Scientist: The target is a bacterial MIP18 family-like domain-containing protein: MSGLQINEAGSRTRPTRDALIEALCTVYDPEIPVNIYDLGLIYRLEVDAEGKVEVDMTLTAPACPVAGTLPHEVGRVIDAVPGVTDATIRLVWQPPWNQERMSDEAKFQLGLL

The starting antibody Fv is: VH: QVQLQESGPGLVKPSETLSLTCTVSGFSISSSLRHWVRQAPGKGLEWLGVIAQDGDTYYNTPFTSRLTISVDTSKNQFSLKLSSVTAADTAVYYCARSEFQALDHWGQGTLVTVSS VL: EIVLTQSPDFQSVTPKEKVTITCRASQSVGIRLHWYQQKPDQSPKLLIKHATTLQSGIPSRFSGSGSGTDFTLTINSLEAEDAATYYCQQSKSRLSTFGQGTKLEIK

Modelled complex:
Amino acid sequence: MSGLQINEAGSRTRPTRDALIEALCTVYDPEIPVNIYDLGLIYRLEVDAEGKVEVDMTLTAPACPVAGTLPHEVGRVIDAVPGVTDATIRLVWQPPWNQERMSDEAKFQLGLL
Amino acid sequence: QVQLQESGPGLVKPSETLSLTCTVSGFSISSSLRHWVRQAPGKGLEWLGVIAQDGDTYYNTPFTSRLTISVDTSKNQFSLKLSSVTAADTAVYYCARSEFQALDHWGQGTLVTVSS
Amino acid sequence: EIVLTQSPDFQSVTPKEKVTITCRASQSVGIRLHWYQQKPDQSPKLLIKHATTLQSGIPSRFSGSGSGTDFTLTINSLEAEDAATYYCQQSKSRLSTFGQGTKLEIK
């Protein structure tokens, strides 16, 4: 309980979904100059009542040399969001990523639109 | 390895259509974005337009009524047509390709003079 | 239309000095800002893509920084071959634009 806010029940504010998404938008794929959220690499983003965040993410290629470092960077940016008490980042491969998962902005920057 | 080469008439009469072709090698024309850029003598670079992989075109605002960019995939070429030219259209014309919107390969450029 | 304004328009520089060139965008372009070098009678050459990424084959004395609206190209130890005109370009908008250029001359 964050204790500093006497005006609200529960006192500690959960991280907002928008704040978590904003943080994810700061993380870029090492080969494609588009953030990982706009690339559609985030398959699941959940936050519980205690501020524990779970992220399932993938990569654009299974043999990506940064498979060990990109999830750690995601963990760092999620941990920095106000209200986050714990972050679990899982690298998943199913379903395989494809271009249809990208946002319209990402598709534009890649020349698909 | 990747190469682009502009070709076309170096002299065009006022009111006529300027027509240039860019021949590419070292990549498939259909797998990259294709741009035209020009530079009037002694002046800066002016982006003209692009044709995307899906065939959609985007033209710089002053040129929307006069400019056509097209692709011939069977010849690995893309083209520029600029109608109703005036002396102000005298410039070196460059074709270029981009990856992720950065123009990483450029043709040599071809001077087109608009004069009677 | 996103207008890019470079500073300075012209700079006369001594070899081995550090040179900075700025590019200011009229609205945020994020990291969608690229730098080009053009020597007399040559095609432009990509130096820096996406604000900070050095293009393959470009000497490490070139670097880029910034995001949003304010961007800088730095040449840490100028060489005589770096005399050229430098342009920034944004690709955030479907209507791409170039800055007006910065000409560097060697004293």
């Amino acid at each position: 309980m964050s204790g500093l806010q006497i005006n609200e029940a529960g006192s500690r504010t959960r991280p907002t979904r928008d704040a978590l998404i904003e943080a994810l938008c700061t993380v870029y794929d090492p080969e494609i100059p588009v953030n990982i959220y706009d690339l559609g690499l985030i398959y699941r983003l959940e936050v519980d009542a205690e501020g524990k965040v779970e992220v399932d993410m993938t990569l654009t290629a299974p043999a990506c040399p940064v498979a060990g470092t990109l999830p750690h960077e995601v963990g760092r940016v999620i941990d920095a969001v106000p209200g986050v008490t714990d972050a679990t980042i899982r690298l998943v491969w199913q379903p395989p990523w494809n271009q249809e998962r990208m946002s319209d902005e990402a598709k534009f920057q890649l020349g698909l639109l | 390895q990747v190469q682009l080469q502009e070709s076309g008439p170096g002299l065009v009469k006022p009111s006529e259509t300027l027509s240039l072709t860019c021949t590419v090698s070292g990549f498939s024309i259909s797998s990259s974005l294709r741009h035209w850029v020009r530079q009037a003598p002694g002046k800066g670079l002016e982006w003209l337009g692009v044709i995307a992989q899906d065939g959609d075109t985007y033209y710089n605002t002053p040129f929307t009524s006069r400019l056509t960019i097209s692709v011939d995939t069977s010849k690995n070429q893309f083209s520029l047509k600029l109608s109703s030219v005036t002396a102000a259209d005298t410039a070196v014309y460059y074709c270029a390709r981009s990856e992720f919107q950065a123009l990483d390969h450029w043709g040599q450029g071809t001077l087109v003079t608009v004069s009677s | 239309e996103i207008v890019l304004t470079q500073s300075p328009d012209f700079q006369s520089v001594t070899p081995k000095e550090k040179v900075t060139i700025t590019c200011r965008a009229s609205q945020s372009v994020g990291i969608r800002l690229h730098w080009y070098q053009q020597k007399p009678d040559q095609s432009p050459k990509l130096l820096i893509k996406h604000a900070t990424t050095l293009q393959s084959g470009i000497p490490s004395r070139f670097s880029g920084s910034g995001s949003g609206t304010d961007f800088t190209l730095t040449i840490n130890s100028l060489e005589a071959e770096d005399a050229a005109t430098y342009y920034c370009q944004q690709s955030k908008s479907r209507l791409s634009t170039f800055g007006q250029g910065t000409k560097l001359e060697i004293k």

Where do they meet?

Colleague: The site spans the target's helical residues D104, E105, F108, Q109 and L110, its tail from G111 to L113, and loop residues Y28, E31, I32 and P33. Antibody residues carry a VH or VL label and are numbered sequentially along each chain. All the structures and effects on binding here are computed, not measured in a laboratory.

Scientist: VL R94 rests against target F108. What does R94S do?

Colleague: The design is predicted to bind more weakly. It has no reliable pose, so I can only infer that serine is too short to cover the ring.

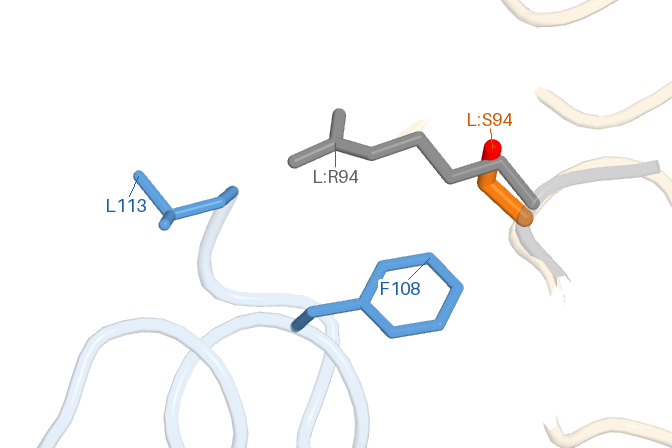
VL R94S is overlaid on the parent pose near target F108 and L113, with the old side chain gray, the new one orange and the target blue. Here and below, any dashes link polar atoms that lie close in one sampled model; the text goes by what most predictions agree on, which may be fewer bonds.

Scientist: VH F100 lies against target P33 and L110. How about F100L?

Colleague: The calculation disfavors it and cannot place the antibody with confidence. Leucine may fill that space less well than a flat ring.

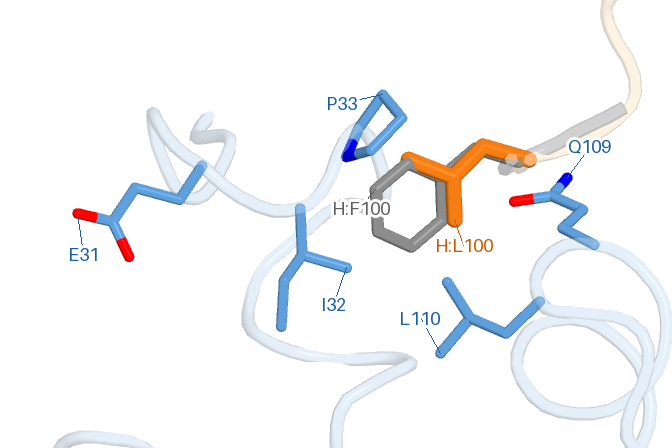
VH F100L is shown near target P33 and L110.

Scientist: And VH F100M, facing the same two residues?

Colleague: The modelled interaction gets weaker, again with an uncertain pose. Being hydrophobic is apparently not enough here.

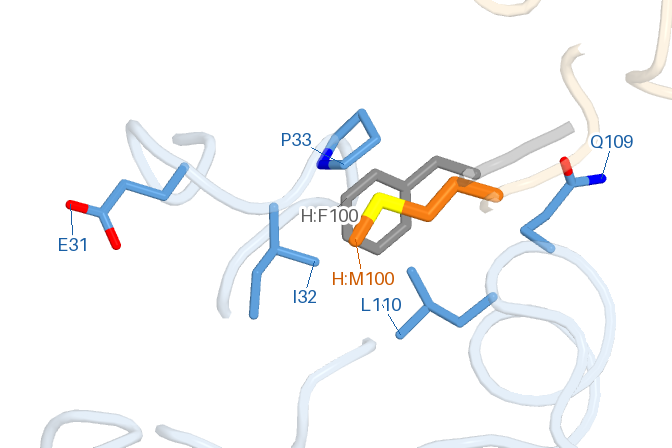
VH F100M is shown near target P33 and L110.

Scientist: VH Q101 hydrogen-bonds to the backbone of target F108 and touches target Q109, which also bonds to the backbone of VL S91. What about VH Q101P + VL S91H?

Colleague: The pair is predicted to be damaging, and no dependable pose emerges. Proline cannot make glutamine's side-chain bond and histidine may crowd the site, but their effects cannot be separated.

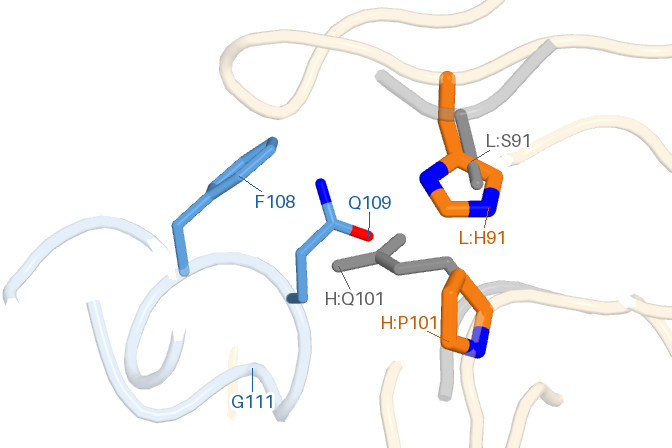
VH Q101P + VL S91H is overlaid on the parent pose near target F108, Q109 and G111.

Scientist: VL H50 sits against target P33. What happens with H50L?

Colleague: Predicted binding is weaker. The geometry is unresolved, though a ring may suit the face of proline better than a branched chain.

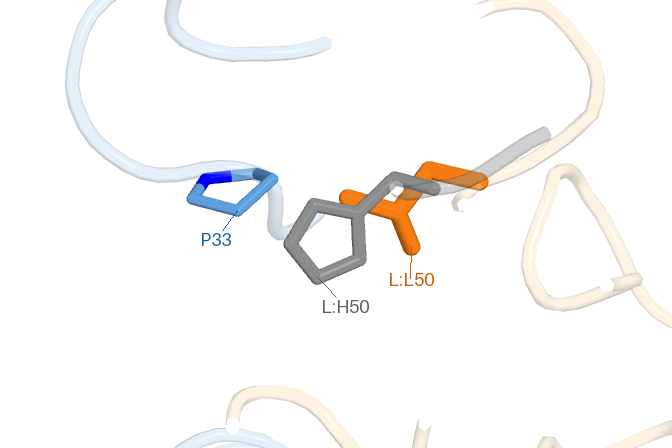
VL H50L is shown beside target P33.

Scientist: VL R32 hydrogen-bonds to the backbone of target P33, and both bonds to and lies along target Q109. What does R32H do?

Colleague: This design is predicted to bind much more tightly and becomes the parent sequence. Histidine keeps both interactions with target Q109 but gives up the backbone bond. VL I31 now meets target P33 and VH Q101 packs against target F108, while VH Y58 leaves target L113. The compact ring may let its neighbors settle closer.

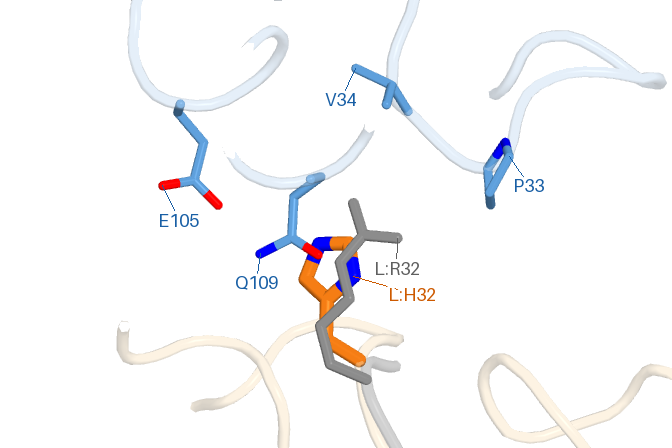
VL R32H is shown with target P33, V34, E105 and Q109.

Scientist: VL I31 now touches target Y28 and P33. How does I31V fare?

Colleague: It is disfavored by the calculation. Valine reaches only target Y28, suggesting that isoleucine's extra carbon is needed to span both rings.

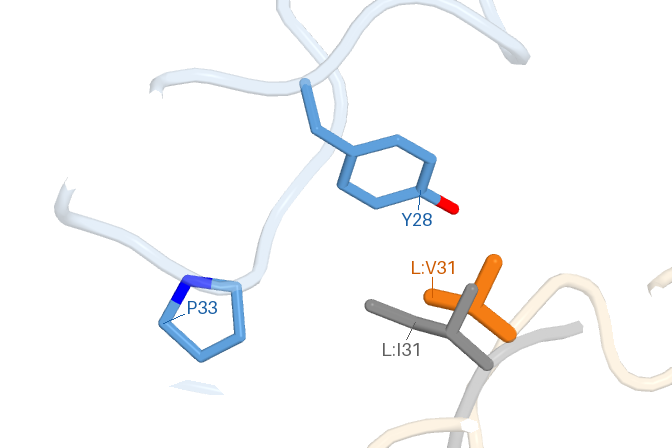
VL I31V is shown with target Y28 and P33.

Scientist: What if VL H32N replaces the histidine that bonds to and packs against target Q109?

Colleague: The modelled interaction weakens. Asparagine only grazes target P33 and Q109. The VL K92 backbone gains a bond to the latter, but that seems not to make up for the lost ring contacts.

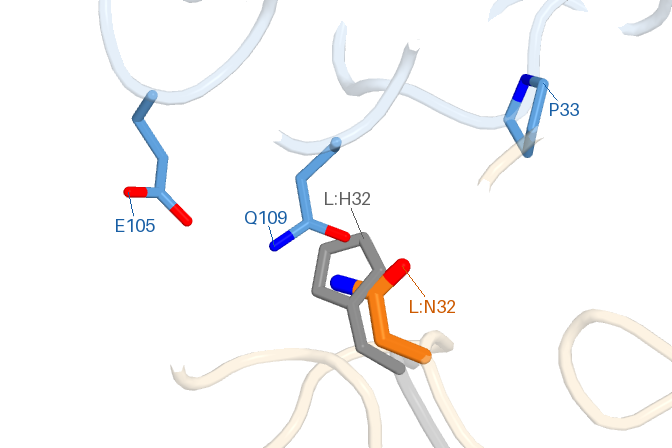
VL H32N is shown with target P33, E105 and Q109.

Scientist: Back at VL R94, against target F108, what about R94F?

Colleague: It is predicted to be damaging. Phenylalanine still meets target F108, and VL K92 gains packing against target E105, so the contacts offer no clear explanation. Losing a positive charge near that glutamate could matter, as it could with serine.

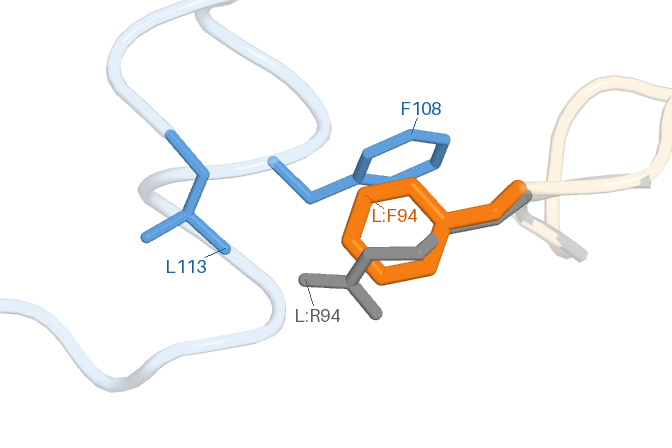
VL R94F is shown near target F108 and L113.

Scientist: Consider VH F100L + VL H32Y. The old residues contact target P33 and L110, and target Q109, respectively.

Colleague: Together they are predicted to be tolerated, with no clear gain, so the parent sequence stays. Leucine keeps both partners, while tyrosine lies against target Q109 and bonds to the target P33 backbone. VH L33 loses target G111. Tyrosine might offset a cost of leucine, but no design tests it alone.

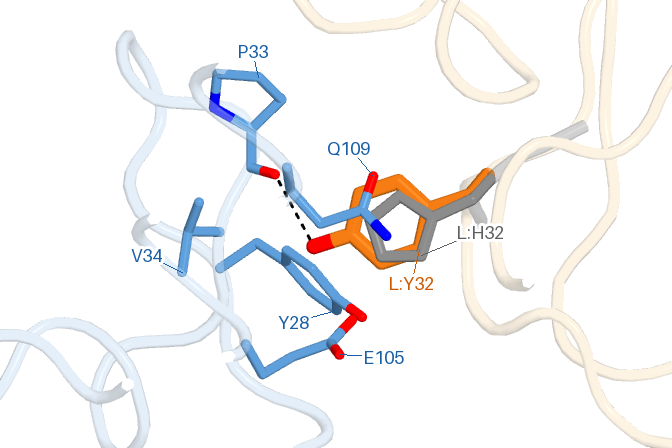
VL H32Y is shown with target Y28, P33 and Q109.

Scientist: VL K92 forms a salt bridge with target E105. What does K92Y do?

Colleague: The design is predicted to bind more weakly. Its backbone at that position bonds to target Q109, but the charge pair is gone, which is the likely cost.

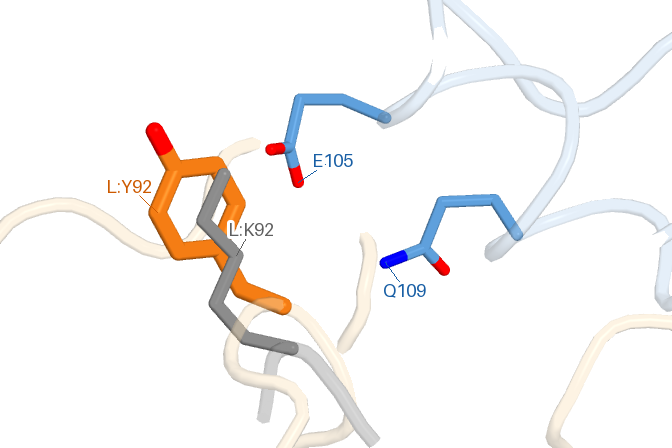
VL K92Y is shown with target E105 and Q109.

Scientist: VH D54 just brushes target L113. And D54N?

Colleague: Predicted binding is about the same, and the change is not kept. Asparagine sits more fully against that leucine, but neither this nor the lost charge seems to matter much.

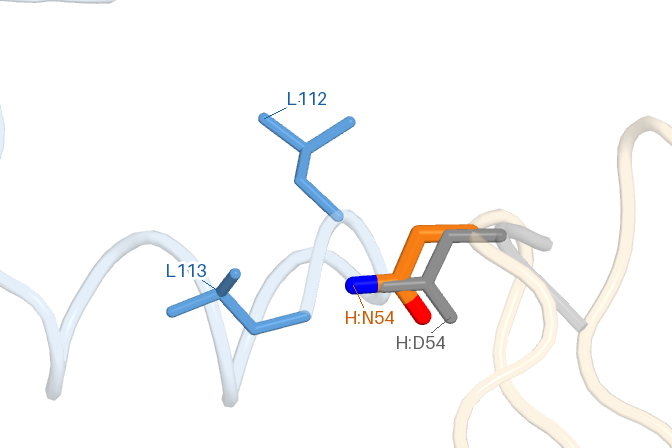
VH D54N is shown with target L112 and L113.

Scientist: What about VH Q53E + D54S? The glutamine lightly touches target G111 and L112, and the aspartate target L113.

Colleague: The modelled interaction holds level, and the parent sequence stands. Glutamate skims target G111 and serine skims target L113. Such loose contacts probably place few demands on the side chains.

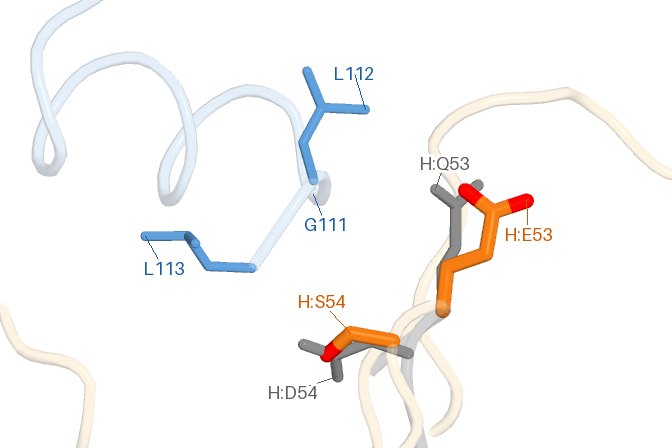
VH Q53E + D54S is shown with target G111, L112 and L113.

Scientist: Neither VH D56 nor VL G30 has a lasting target contact. What comes of VH D56T + VL G30A?

Colleague: The pair is favored by the calculation, and both changes enter the parent sequence. Threonine lightly meets target L113, and alanine target Y28. Elsewhere, VH A52 gains packing against target L113 and VH Y58 against target F108, while VH Q53 forms a backbone-to-backbone bond with target G111. The benefit may come from better seating of the second VH loop, though neither change can be credited alone.

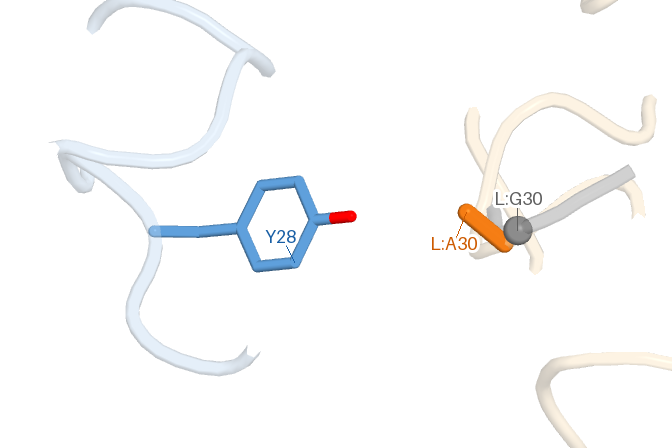
VL G30A is shown beside target Y28.

Scientist: VH L33 lies against target G111. What does L33I do?

Colleague: It is predicted to be advantageous and is carried forward. Isoleucine touches the same glycine, so the contacts don't explain the gain. Branching nearer the backbone may give a better fit.

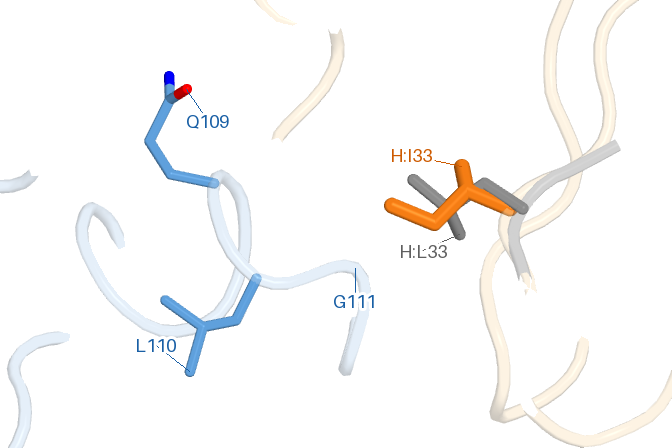
VH L33I is shown with target Q109, L110 and G111.

Scientist: VL Q55 makes no consistent contact with the target. How about Q55V?

Colleague: It is predicted to be neutral and is not adopted. Valine makes no steady contact either, which probably explains that.

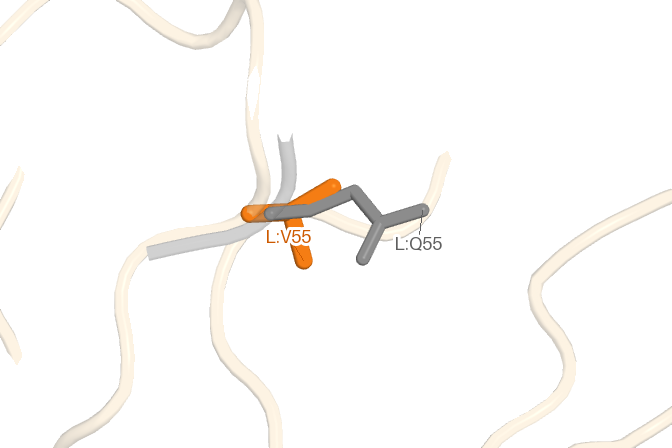
VL Q55V is shown with no target residue near enough to draw.

Scientist: In this parent sequence, VH F100 still meets target P33 and L110. What does F100L alone do here?

Colleague: The modelled interaction gets far weaker. Leucine retains both partners, but VH Q53 loses its bond to target G111 and its packing against target L112, and VH Y58 loses target F108. The phenyl ring may help position VH along the helix and tail, with an importance that depends on the surrounding sequence.

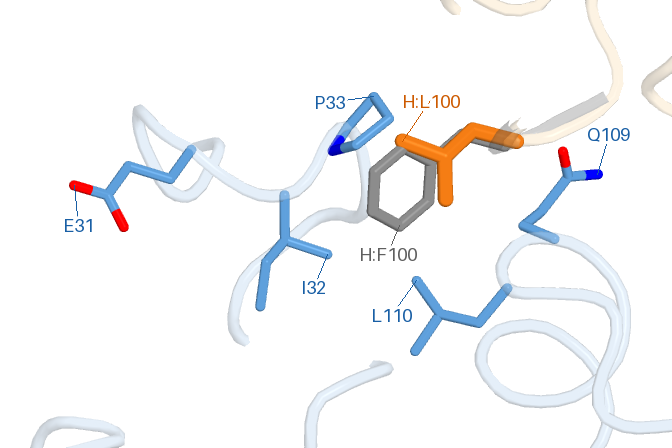
VH F100L is shown with target P33, Q109 and L110.

Scientist: Which design comes out best overall?

Colleague: The one carrying VH L33I + D56T and VL G30A + R32H, which is predicted to bind far more tightly than the start: VH: QVQLQESGPGLVKPSETLSLTCTVSGFSISSSIRHWVRQAPGKGLEWLGVIAQDGTTYYNTPFTSRLTISVDTSKNQFSLKLSSVTAADTAVYYCARSEFQALDHWGQGTLVTVSS VL: EIVLTQSPDFQSVTPKEKVTITCRASQSVAIHLHWYQQKPDQSPKLLIKHATTLQSGIPSRFSGSGSGTDFTLTINSLEAEDAATYYCQQSKSRLSTFGQGTKLEIK

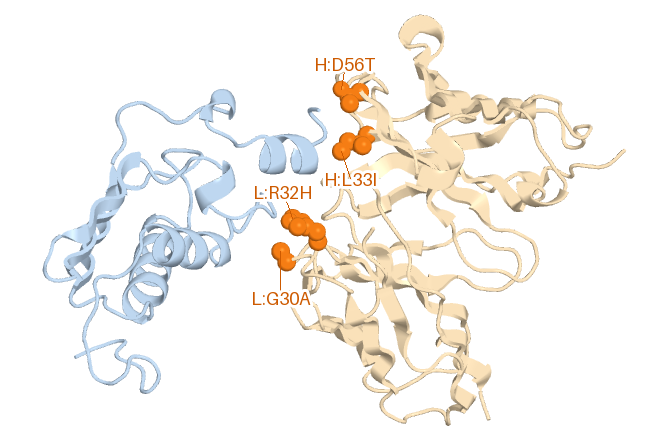
The whole final complex is shown with the target pale blue, the antibody pale orange and the side chains that differ from the start as orange spheres.

Scientist: So what does this target want from a binder?

Colleague: The predictions favor close packing around target P33: phenylalanine at VH 100, histidine at VL 50, and isoleucine at VL 31, which also reaches target Y28. For target Q109, they favor a compact hydrogen-bonding ring, histidine, at VL 32, supported by VH Q101 and the VL S91 backbone. Positive side chains at VL 92 and 94 both pair with target E105 in the final model, while VL R94 and VH Y58 cover target F108. Along the tail, isoleucine is preferred at VH 33, and VH 53 and 54 accept the polar alternatives tried. VH T56 and VL A30 are favored as a pair.

The calculations argue against removing those positive charges, shortening VL I31, putting arginine or asparagine at VL 32, or combining VH Q101P with VL S91H. They also disfavor simply swapping the rings at VH 100 or VL 50 for aliphatic chains.